# Design review: a nanobody against Immunity protein 53

The target is Immunity protein 53 from Bacteroidota; the sequence shown may be one domain of it. Bacterial immunity proteins typically protect a cell from toxins made by its own kind. The binder is a nanobody of 120 residues, numbered sequentially along the chain.

Target sequence: MNQGTEERLKEYSWHDCPVYSFKFDDNFSLDIDYILEWKLEKGNSYKYLIAPASLEFIEVTALKINIETSFVNGFEIDRIEYSNGTWGIYLQEGKIEFKAKDFLQKIRKDPIWKTNQFLSEIERN

Starting binder sequence: EVQLVESGGGLVQAGGSLRLSCAASGFTVSSYGMYWYRQAPGKEREWVAAIVQLDYTLYADSVKGRFTISRDNSKNTVYLQMNSLKPEDTAVYYCNVNLRGGRRSITDYWGQGTQVTVSS

Here is the predicted structure of the unmutated complex.
């Protein structure tokens, strides 16, 4: 079932999702730890439902990457914005901007509950 | 105002089925993870099922294959279809949502519960 890009975007929230790699092939893609849920637990602790995901952008042009860091503090998405074919991925340490026809996110493994906001290498693979 | 109202509980014989409903107001059920919990007498409340973003569904091991969580966005309602019920499924069943506010603010809302009693 096809939905418009803007409507499908409403189903996603990328805030605080770690980015672990960028790939340049026929498309532009990111490997991320996708946080599907934030859950308040007994005793005011939190747990997070996380899955490794590939976030792909289709037919990318005009790609600009502007990231500056003194030390690695992690690359976590703050938000992703879309307007009429133009995309912005905003991170704490910079931004990635481009034009793309559409996006697709593929969950690579079933989500698991974690007490932190990221996966180990074994959990990603 | 956020409200969750469970219904559909009752008395049923072992092997039977029930469908619980959770009618939500004050928020849109499709925008948040929705949960069913249960609490048997003398026990702590335990998680049963969840439906989260992208309609991923998750189940406690004790109910996998027997219970199905779903939602109807047009009615702003979440369901728990319970099949092959066992006496150990006897509990008060609660609907739950965590509403995520701006940056790290999470508020927990619970319904008042609906009793499920499985005899024999």
């Amino acid at each position: 079932m096809n939905q418009g890009t803007e409507e499908r975007l409403k189903e996603y929230s990328w805030h605080d999702c770690p980015v672990y790699s960028f790939k340049f092939d026929d498309n532009f893609s990111l490997d991320i730890d996708y946080i599907l849920e934030w859950k308040l637990e007994k005793g005011n602790s939190y747990k997070y439902l996380i899955a490794p995901a590939s976030l792909e952008f289709i037919e990318v042009t005009a790609l600009k990457i502007n990231i500056e860091t003194s030390f690695v503090n992690g690359f976590e998405i703050d938000r992703i914005e879309y307007s009429n074919g133009t995309w912005g991925i905003y991170l704490q340490e910079g931004k990635i901007e481009f034009k793309a026809k559409d996006f697709l996110q593929k969950i690579r493994k079933d989500p698991i509950w974690k007490t932190n906001q990221f996966l180990s290498e074994i959990e990603r693979n | 105002e956020v409200q969750l109202v469970e219904s559909g509980g009752g008395l049923v014989q072992a092997g039977g089925s029930l469908r619980l409903s959770c009618a939500a107001s004050g928020f849109t059920v499709s925008s948040y993870g929705m949960y069913w919990y249960r609490q048997a007498p003398g026990k702590e409340r335990e998680w049963v099922a969840a439906i989260v973003q992208l309609d991923y569904t998750l189940y406690a091991d004790s109910v996998k294959g027997r219970f199905t969580i779903s939602r109807d966005n047009s009615k702003n309602t979440v369901y728990l279809q319970m099949n092959s019920l066992k006496p150990e499924d006897t509990a008060v069943y609660y609907c739950n949502v965590n509403l995520r506010g701006g940056r790290r603010s999470i508020t927990d809302y619970w319904g008042q519960g609906t009793q499920v009693t499985v005899s024999s």

Every structure and every outcome described here comes from a computational prediction, not a laboratory measurement, so whether any of these designs really binds is unknown.

The site centers on a target strand running through Tyr34, Leu36, Glu37, Trp38, Lys39 and Leu40. Around it lie Tyr46, Leu49, Ile107 and Trp113 on other strands, with Tyr12 and Pro111 in loops. It is a mostly greasy, aromatic surface with two charges, Glu37 and Lys39, in the middle.

In the starting model, the binder's Tyr35 in CDR1 hydrogen-bonds to the target's Glu37 and lies against Lys39. CDR2 covers one side of the site: Gln53 hydrogen-bonds to Tyr34, while Val52, Leu54, Tyr56 and Leu58 make mainly nonpolar contacts. CDR3 covers the other, with Asn96 and Asn98 hydrogen-bonding to Lys39, Arg100 against Trp38, and Ile106 against Leu40 and Tyr46.

Each variant below is compared with the working design, meaning the best one so far.

## L58R

For the binder in complex with the target, L58R is predicted to be a strongly affinity-reducing change, so the working design stays as it is. Leu58 sits in CDR2, against the target's Leu49 and Trp113. With arginine there, the model finds no reliable placement for the binder. A likely reason is that a charged side chain is a poor replacement for leucine on a nonpolar patch.

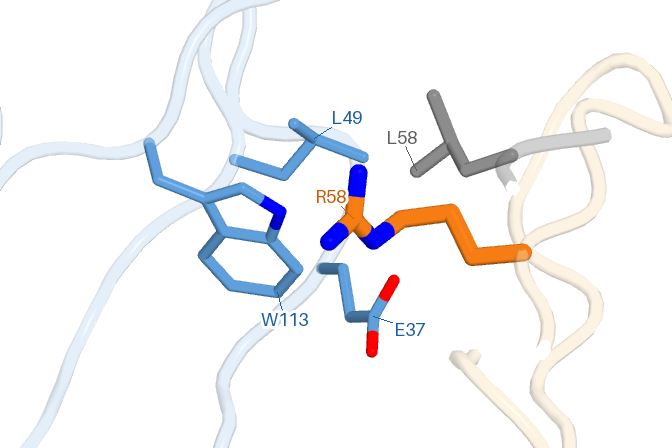
Close-up of L58R, with the old side chain in gray, the new one in orange and the target's Glu37, Leu49 and Trp113 in blue. Throughout, dashed lines are the polar contacts of just the one model drawn; the text follows the consensus of the predictions, so the two can differ.

## G33Q and N96K

Predicted binding affinity following G33Q and N96K together turns out much lower, and neither mutation is kept. Gly33, in CDR1, only grazes the target's Glu37, while Asn96, in CDR3, hydrogen-bonds to Lys39. The variant has no dependable modelled pose. N96K sets a positive charge near the positive Lys39, which may contribute, but the pair cannot be separated.

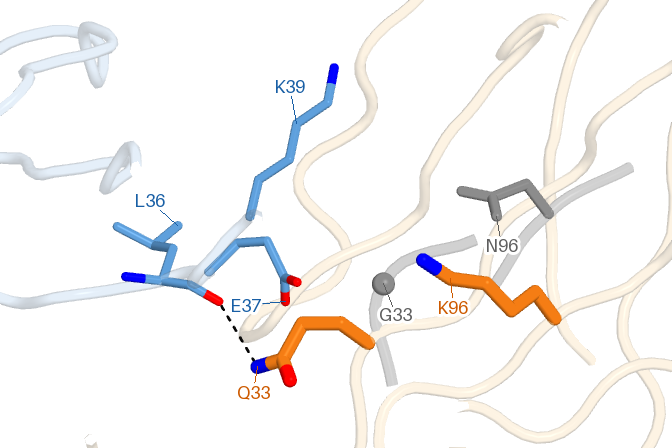
Close-up of G33Q and N96K, with the target's Leu36, Glu37 and Lys39 drawn.

## R100K and I106A

With R100K and I106A, the binder is predicted to be tighter than the working design, and both mutations carry forward. In CDR3, Arg100 lies against the target's Trp38, and Ile106 touches Leu40 and Tyr46. Lys100 keeps the Trp38 contact and adds a salt bridge with Glu37 and a hydrogen bond to the backbone of Trp38. Ala106 now rests on Trp38 instead.

Elsewhere, the binder's Leu54 reaches Glu11 and the backbone of Arg104 hydrogen-bonds to Tyr46, while Gln53 and Asn98 each lose a hydrogen bond. The new charge pairing plausibly helps, though the two mutations are not tested apart.

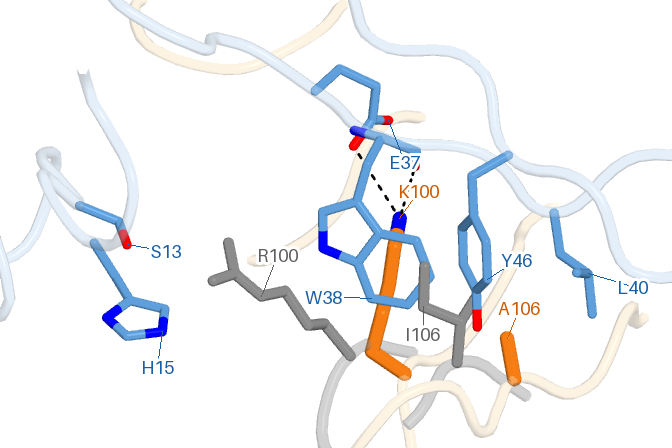
Close-up of R100K and I106A, with the target's Ser13, His15, Glu37, Trp38, Leu40 and Tyr46 drawn.

## G33K and K100F

Carrying G33K and K100F, the binder forms a predicted interaction with the target that is far weaker than that of the working design, which stands. Gly33 just brushes the target's Glu37; Lys100 holds the salt bridge to Glu37 and the contacts with Trp38. The modelled complex loses any trustworthy arrangement. Phenylalanine has no charge to offer Glu37, a possible cause, but the effect of G33K is mixed in.

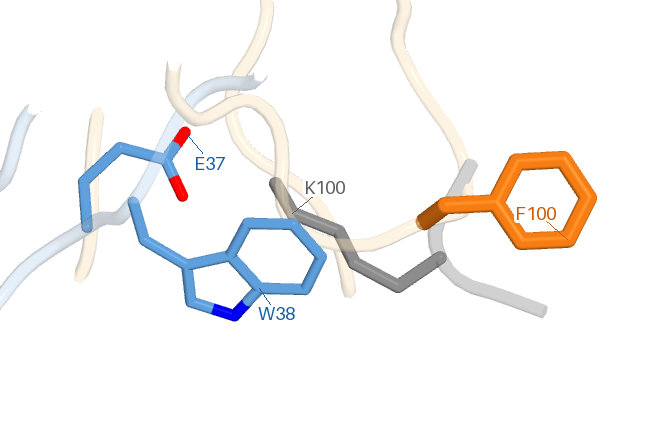
Close-up of K100F laid onto the earlier design's pose, with the target's Glu37 and Trp38 drawn.

## R104I

Scored computationally, R104I comes out as a plain loss, and Arg104 stays. This CDR3 residue lies against the target's Tyr46 and hydrogen-bonds to it through its own backbone. Ile104 retains only a faint contact there.

The changes spread: Lys100 loses its salt bridge with Glu37 and its bond to the Trp38 backbone, and Ala106 leaves Trp38. Tyr35 gains contact with Glu37, and Gln53 bonds to the Leu36 backbone. Those gains do not appear to make up for the losses around Glu37, Trp38 and Tyr46.

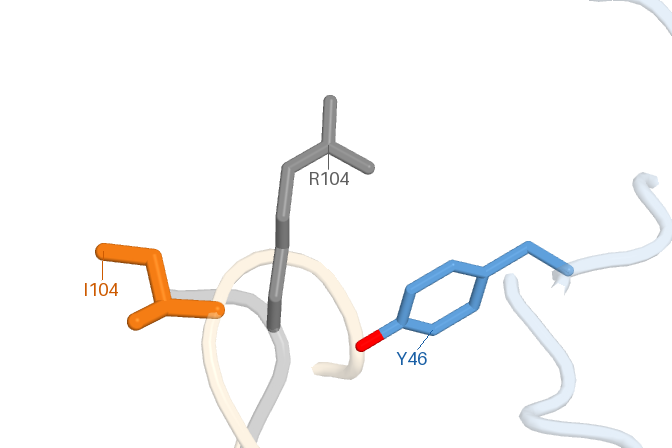
Close-up of R104I, with the target's Tyr46 drawn.

## Q53V and K100L

Together, Q53V and K100L are predicted to be a severely affinity-reducing change, and the working design is unchanged. Gln53, in CDR2, hydrogen-bonds to the target's Tyr34 and lies along Tyr34 and Leu36; Lys100 pairs with Glu37. No convincing pose survives. Both replacements are nonpolar, so neither side chain can make the polar contacts of the one it replaces, which may explain the drop.

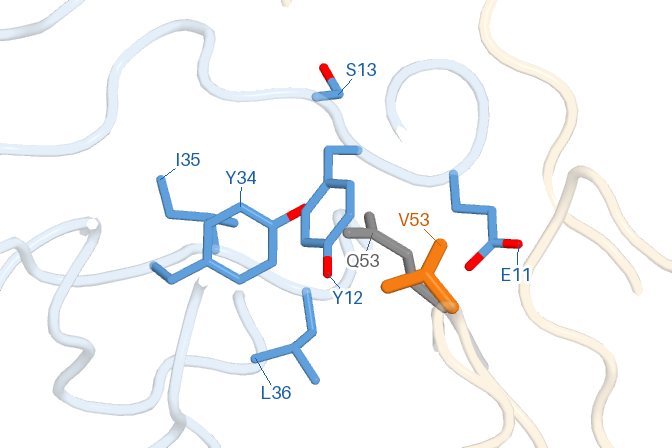
Close-up of Q53V, with the target's Glu11, Tyr12, Ser13, Tyr34, Ile35 and Leu36 drawn.

## G33D and L54F

Predicted affinity following G33D and L54F turns out much lower, and both are dropped. Gly33 sits beside the target's Glu37, and Leu54 in CDR2 lies against Glu11 and Tyr12. The model cannot place this variant with any assurance. G33D brings a negative charge close to the negative Glu37, a plausible source of repulsion, but the share due to L54F is unknown.

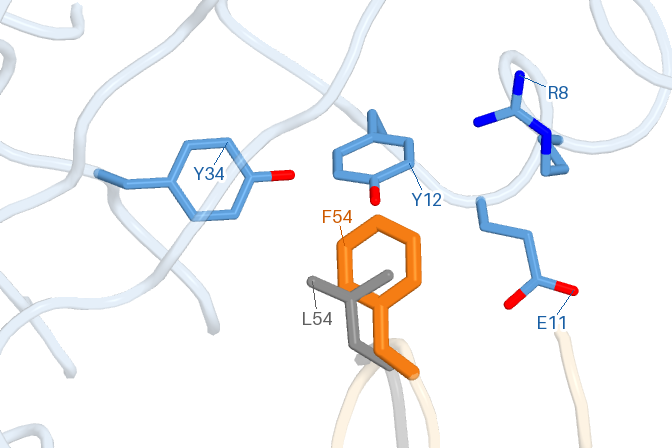
Close-up of L54F laid onto the earlier design's pose, with the target's Arg8, Glu11, Tyr12 and Tyr34 drawn.

## Y35P and K100H

With Y35P and K100H, the binder is likely much looser than the working design, by prediction, and the design is not updated. Tyr35 hydrogen-bonds to the target's Glu37 and covers Lys39, while Lys100 forms the salt bridge with Glu37. The predicted interface becomes too uncertain to read. Proline lacks tyrosine's aromatic ring and hydroxyl, and histidine is mostly uncharged at neutral pH, so both partners of Glu37 are probably weakened.

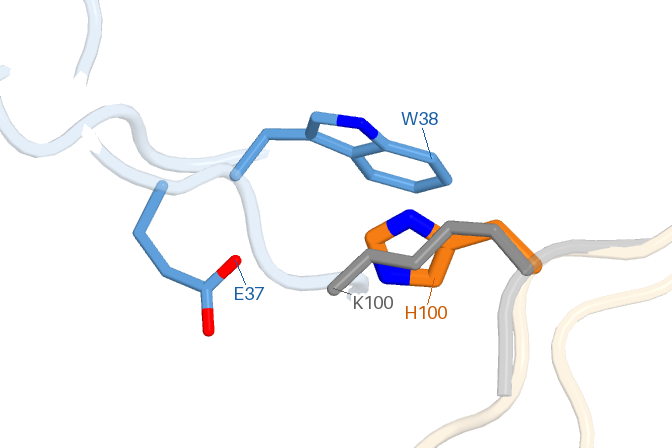
Close-up of K100H laid onto the earlier design's pose, with the target's Glu37 and Trp38 drawn.

## Q53F and K100D

Carrying Q53F and K100D, the binder forms a predicted interaction far weaker than that of the working design, so neither is adopted. The residues replaced are again the hydrogen-bonding partner of the target's Tyr34 and the salt-bridge partner of Glu37. The model offers no settled complex. K100D puts a negative charge where a positive one met Glu37, a likely problem, though Q53F may matter as well.

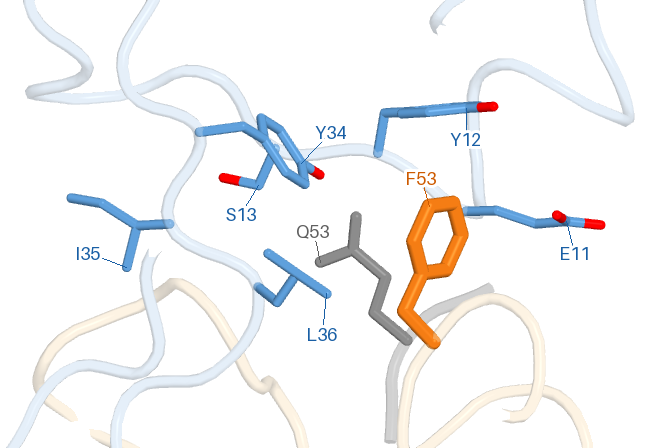
Close-up of Q53F, with the target's Glu11, Tyr12, Ser13, Tyr34, Ile35 and Leu36 drawn.

## S105K and A106T

The computed verdict on S105K with A106T is neutral, and the working design keeps Ser105 and Ala106. Both sit in CDR3 near the target's Trp38. Ser105 makes only marginal contact, and Lys105 makes none that lasts; Thr106 stays against Trp38 as Ala106 does. The backbone hydrogen bond from Arg104 to Tyr46 disappears. The preserved Trp38 contact may account for the small net effect.

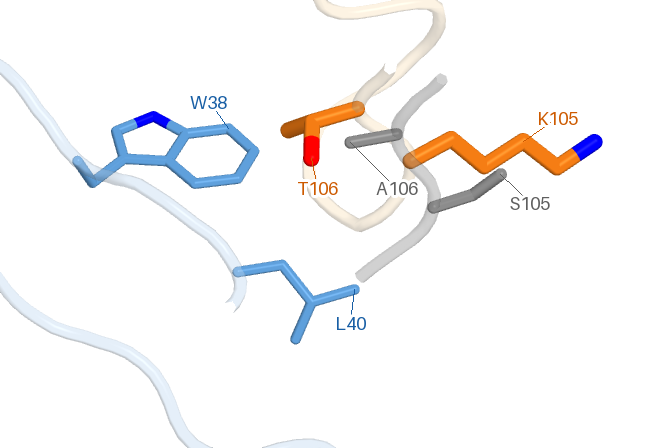
Close-up of S105K and A106T, with the target's Trp38 and Leu40 drawn.

## Q53N and L99V

In combination, Q53N and L99V are predicted to be an affinity-enhancing change, and both enter the working design. Asn53 keeps the hydrogen bond to the target's Tyr34 and the contacts with Tyr34 and Leu36, and adds a hydrogen bond to the backbone of Glu11. Leu54 next door also gains contact with Tyr34.

Residue 99, in CDR3, has no steady target contact before or after. The contacts therefore point toward Asn53, whose amide keeps the polar character of glutamine, but L99V is not ruled out as a contributor.

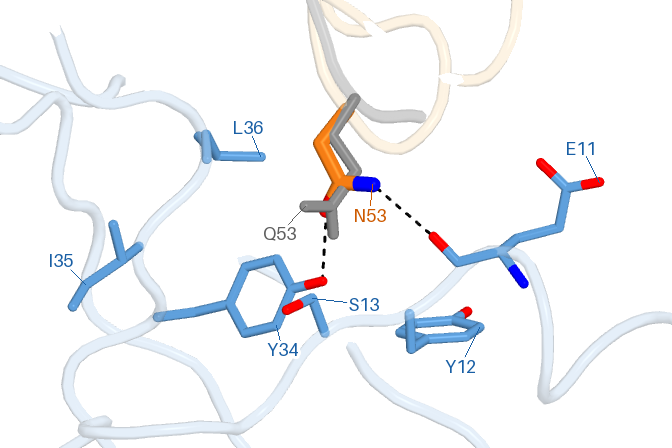
Close-up of Q53N, with the target's Glu11, Tyr12, Ser13, Tyr34, Ile35 and Leu36 drawn.

## Y56H

Predicted binding affinity following Y56H turns out lower, and Tyr56 is retained. This CDR2 residue lies against the target's Ile107 and Pro111 and hydrogen-bonds to Asp110. His56 keeps Pro111 and picks up Leu36, but loses Ile107 and the Asp110 bond. Arg104 meanwhile gains a salt bridge with Asp16 and a hydrogen bond to Tyr48. Histidine's smaller, more polar ring probably suits this greasy pocket less well, and the new Arg104 contacts do not offset that.

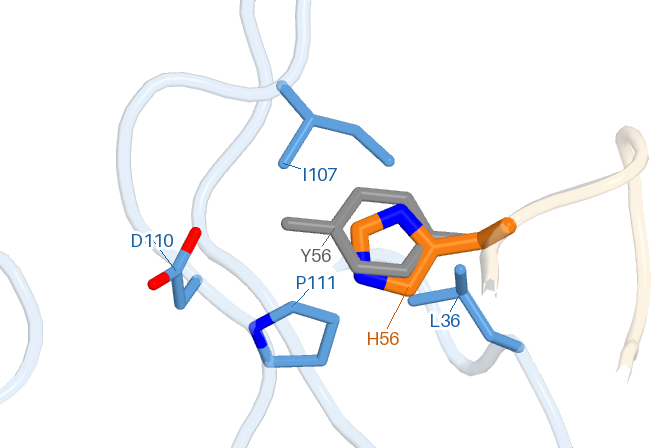
Close-up of Y56H, with the target's Leu36, Ile107, Asp110 and Pro111 drawn.

## L54Y and Y56L

With L54Y and Y56L, the binder is predicted to be much looser than the working design, which remains in place. Leu54 lies against the target's Glu11, Tyr12 and Tyr34; Tyr56 covers Ile107 and Pro111 and bonds to Asp110. The variant yields no firm pose. Y56L removes the hydroxyl and the aromatic ring, which may hurt, but L54Y could be equally responsible.

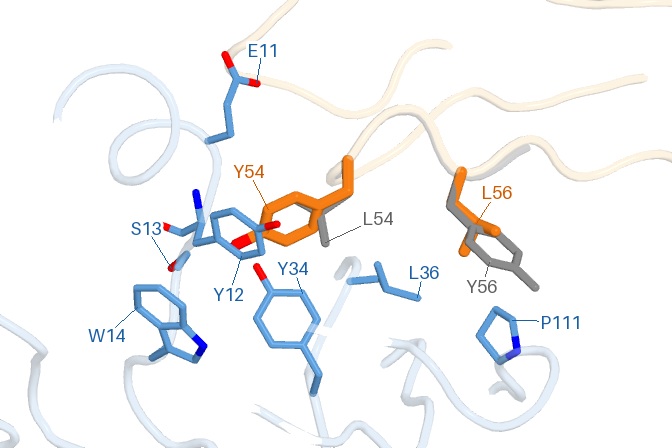
Close-up of L54Y and Y56L laid onto the earlier design's pose, with the target's Glu11, Tyr12, Ser13, Trp14, Tyr34, Leu36 and Pro111 drawn.

## L58S and S105N

Carrying L58S and S105N, the binder forms a predicted interaction much weaker than that of the working design, and both are set aside. Leu58 now lies against the target's Leu49, and Ser105 scarcely meets Trp38. The modelled binding mode becomes unreliable. Serine is small and polar, so the nonpolar contact with Leu49 is probably lost, although S105N is not tested separately.

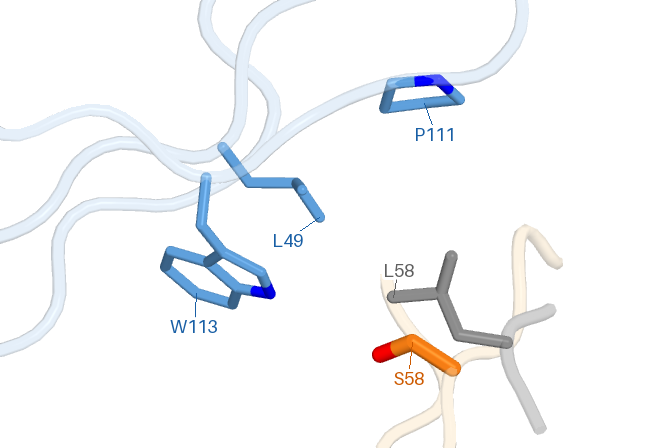
Close-up of L58S, with the target's Leu49, Pro111 and Trp113 drawn.

## Y35E and K100W

By computation, Y35E with K100W scores as a heavy loss, and the working design does not move. Tyr35 and Lys100 both engage the target's Glu37, and they also touch Lys39 and Trp38 respectively. No believable arrangement emerges. Y35E adds a negative charge near Glu37 while K100W removes the positive one, so repulsion there is a reasonable inference.

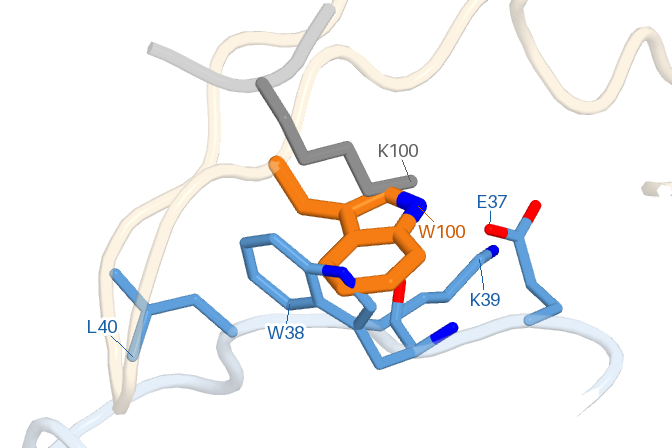
Close-up of K100W laid onto the earlier design's pose, with the target's Glu37, Trp38, Lys39 and Leu40 drawn.

## N98Q

For the binder in complex with the target, N98Q is predicted to be a strongly affinity-enhancing change, and it joins the working design. Asn98, in CDR3, has only a slight contact with the target's Trp38. Gln98 lies against Lys39 and Leu40 and hydrogen-bonds to the backbone of Leu40. Tyr56 also gains contact with Leu36, and Ala106 with Leu40. Glutamine has the same amide on a longer side chain, and that extra reach likely explains the gain.

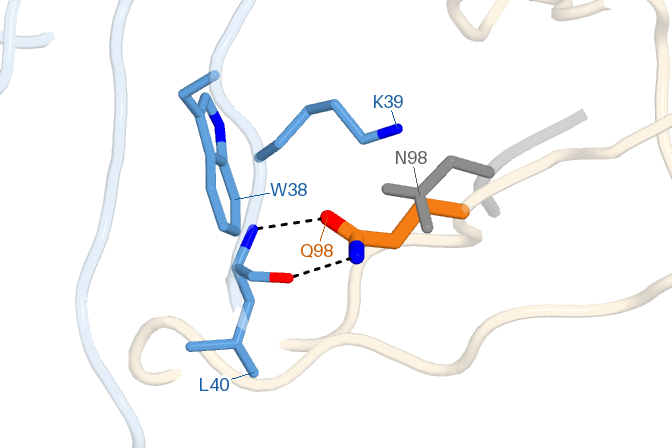
Close-up of N98Q, with the target's Trp38, Lys39 and Leu40 drawn.

## G33E and R104K

Predicted affinity following G33E and R104K turns out far lower, and neither is carried forward. Gly33 lies next to the target's Glu37, and Arg104 meets Tyr46 through both side-chain contact and a backbone hydrogen bond. The model loses confidence in how the binder sits. G33E places like charges near each other, a likely penalty, while the part played by R104K is unresolved.

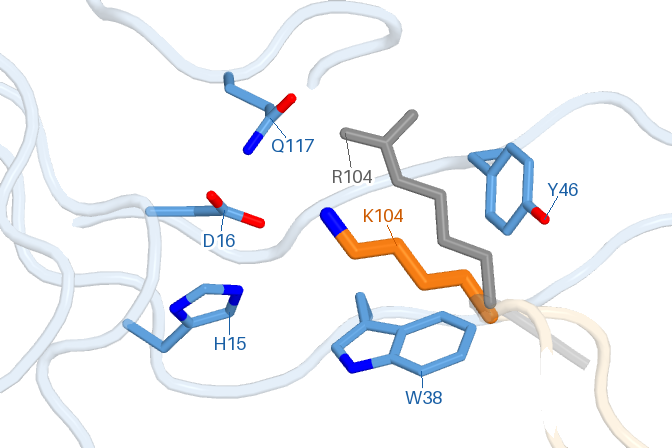
Close-up of R104K laid onto the earlier design's pose, with the target's His15, Asp16, Trp38, Tyr46 and Gln117 drawn.

## Y35K

With Y35K, the binder is likely far looser than the working design, according to the prediction, and Tyr35 stays. Tyr35 hydrogen-bonds to the target's Glu37 and lies against both Glu37 and Lys39. Lys35 could in principle pair with Glu37, yet no dependable pose results. The loss of the aromatic ring, along with a positive charge arriving near Lys39, is a plausible reason.

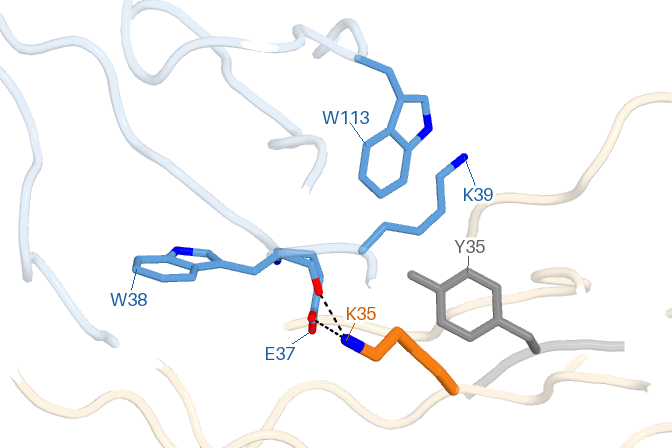
Close-up of Y35K, with the target's Glu37, Trp38, Lys39 and Trp113 drawn.

## The final design

The best design overall is the one reached with N98Q. It carries R100K, I106A, Q53N, L99V and N98Q, and is predicted to bind far more tightly than the starting design, through a confidently modelled interface.

Final binder sequence: EVQLVESGGGLVQAGGSLRLSCAASGFTVSSYGMYWYRQAPGKEREWVAAIVNLDYTLYADSVKGRFTISRDNSKNTVYLQMNSLKPEDTAVYYCNVQVKGGRRSATDYWGQGTQVTVSS

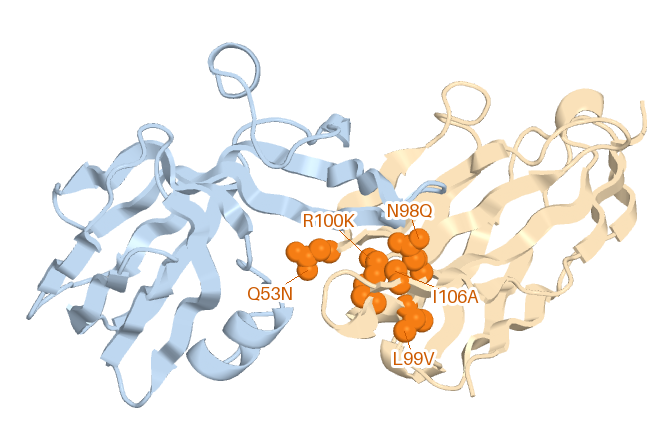
The whole final complex, with the target in pale blue, the binder in pale orange and the side chains that differ from the start shown as orange spheres.

## What this target wants from a binder

The predictions favor a binder that meets the central strand with matched polar contacts and covers its flanks with nonpolar ones.

At the target's Glu37, they favor an aromatic residue with a hydroxyl at position 35 and a positive charge at 100. Y35K fails on its own, and proline and glutamate fail there in combinations. Lysine at 100 arrives alongside I106A, and Phe, Leu, His, Asp and Trp all fare badly there, but always with a second mutation, so the case for Lys100 is strong in its contacts and less certain in its credit. Glycine at 33 is best left alone: Gln, Lys, Asp and Glu all accompany large predicted losses, though never as single changes.

At Lys39 and Leu40, a glutamine at 98 has the clearest support, since N98Q is tested alone. At Tyr34 and Glu11, position 53 favors a compact amide; valine and phenylalanine there coincide with losses, again in pairs.

On the nonpolar flanks, leucine suits position 58 near Leu49, where arginine alone is very damaging and serine fails in a pair. Tyrosine suits 56 near Leu36, Ile107 and Pro111. Leucine at 54 is the safer choice near Tyr12 and Tyr34, on paired evidence only. Arginine at 104 should stay beside Tyr46, since isoleucine alone weakens the predicted interface. Position 106 needs only a small side chain against Trp38 and Leu40, with alanine and threonine looking similar.

Above all, the predictions advise against placing negative charge near Glu37, polar or charged side chains against Leu49, and purely nonpolar ones where Tyr34 is hydrogen-bonded.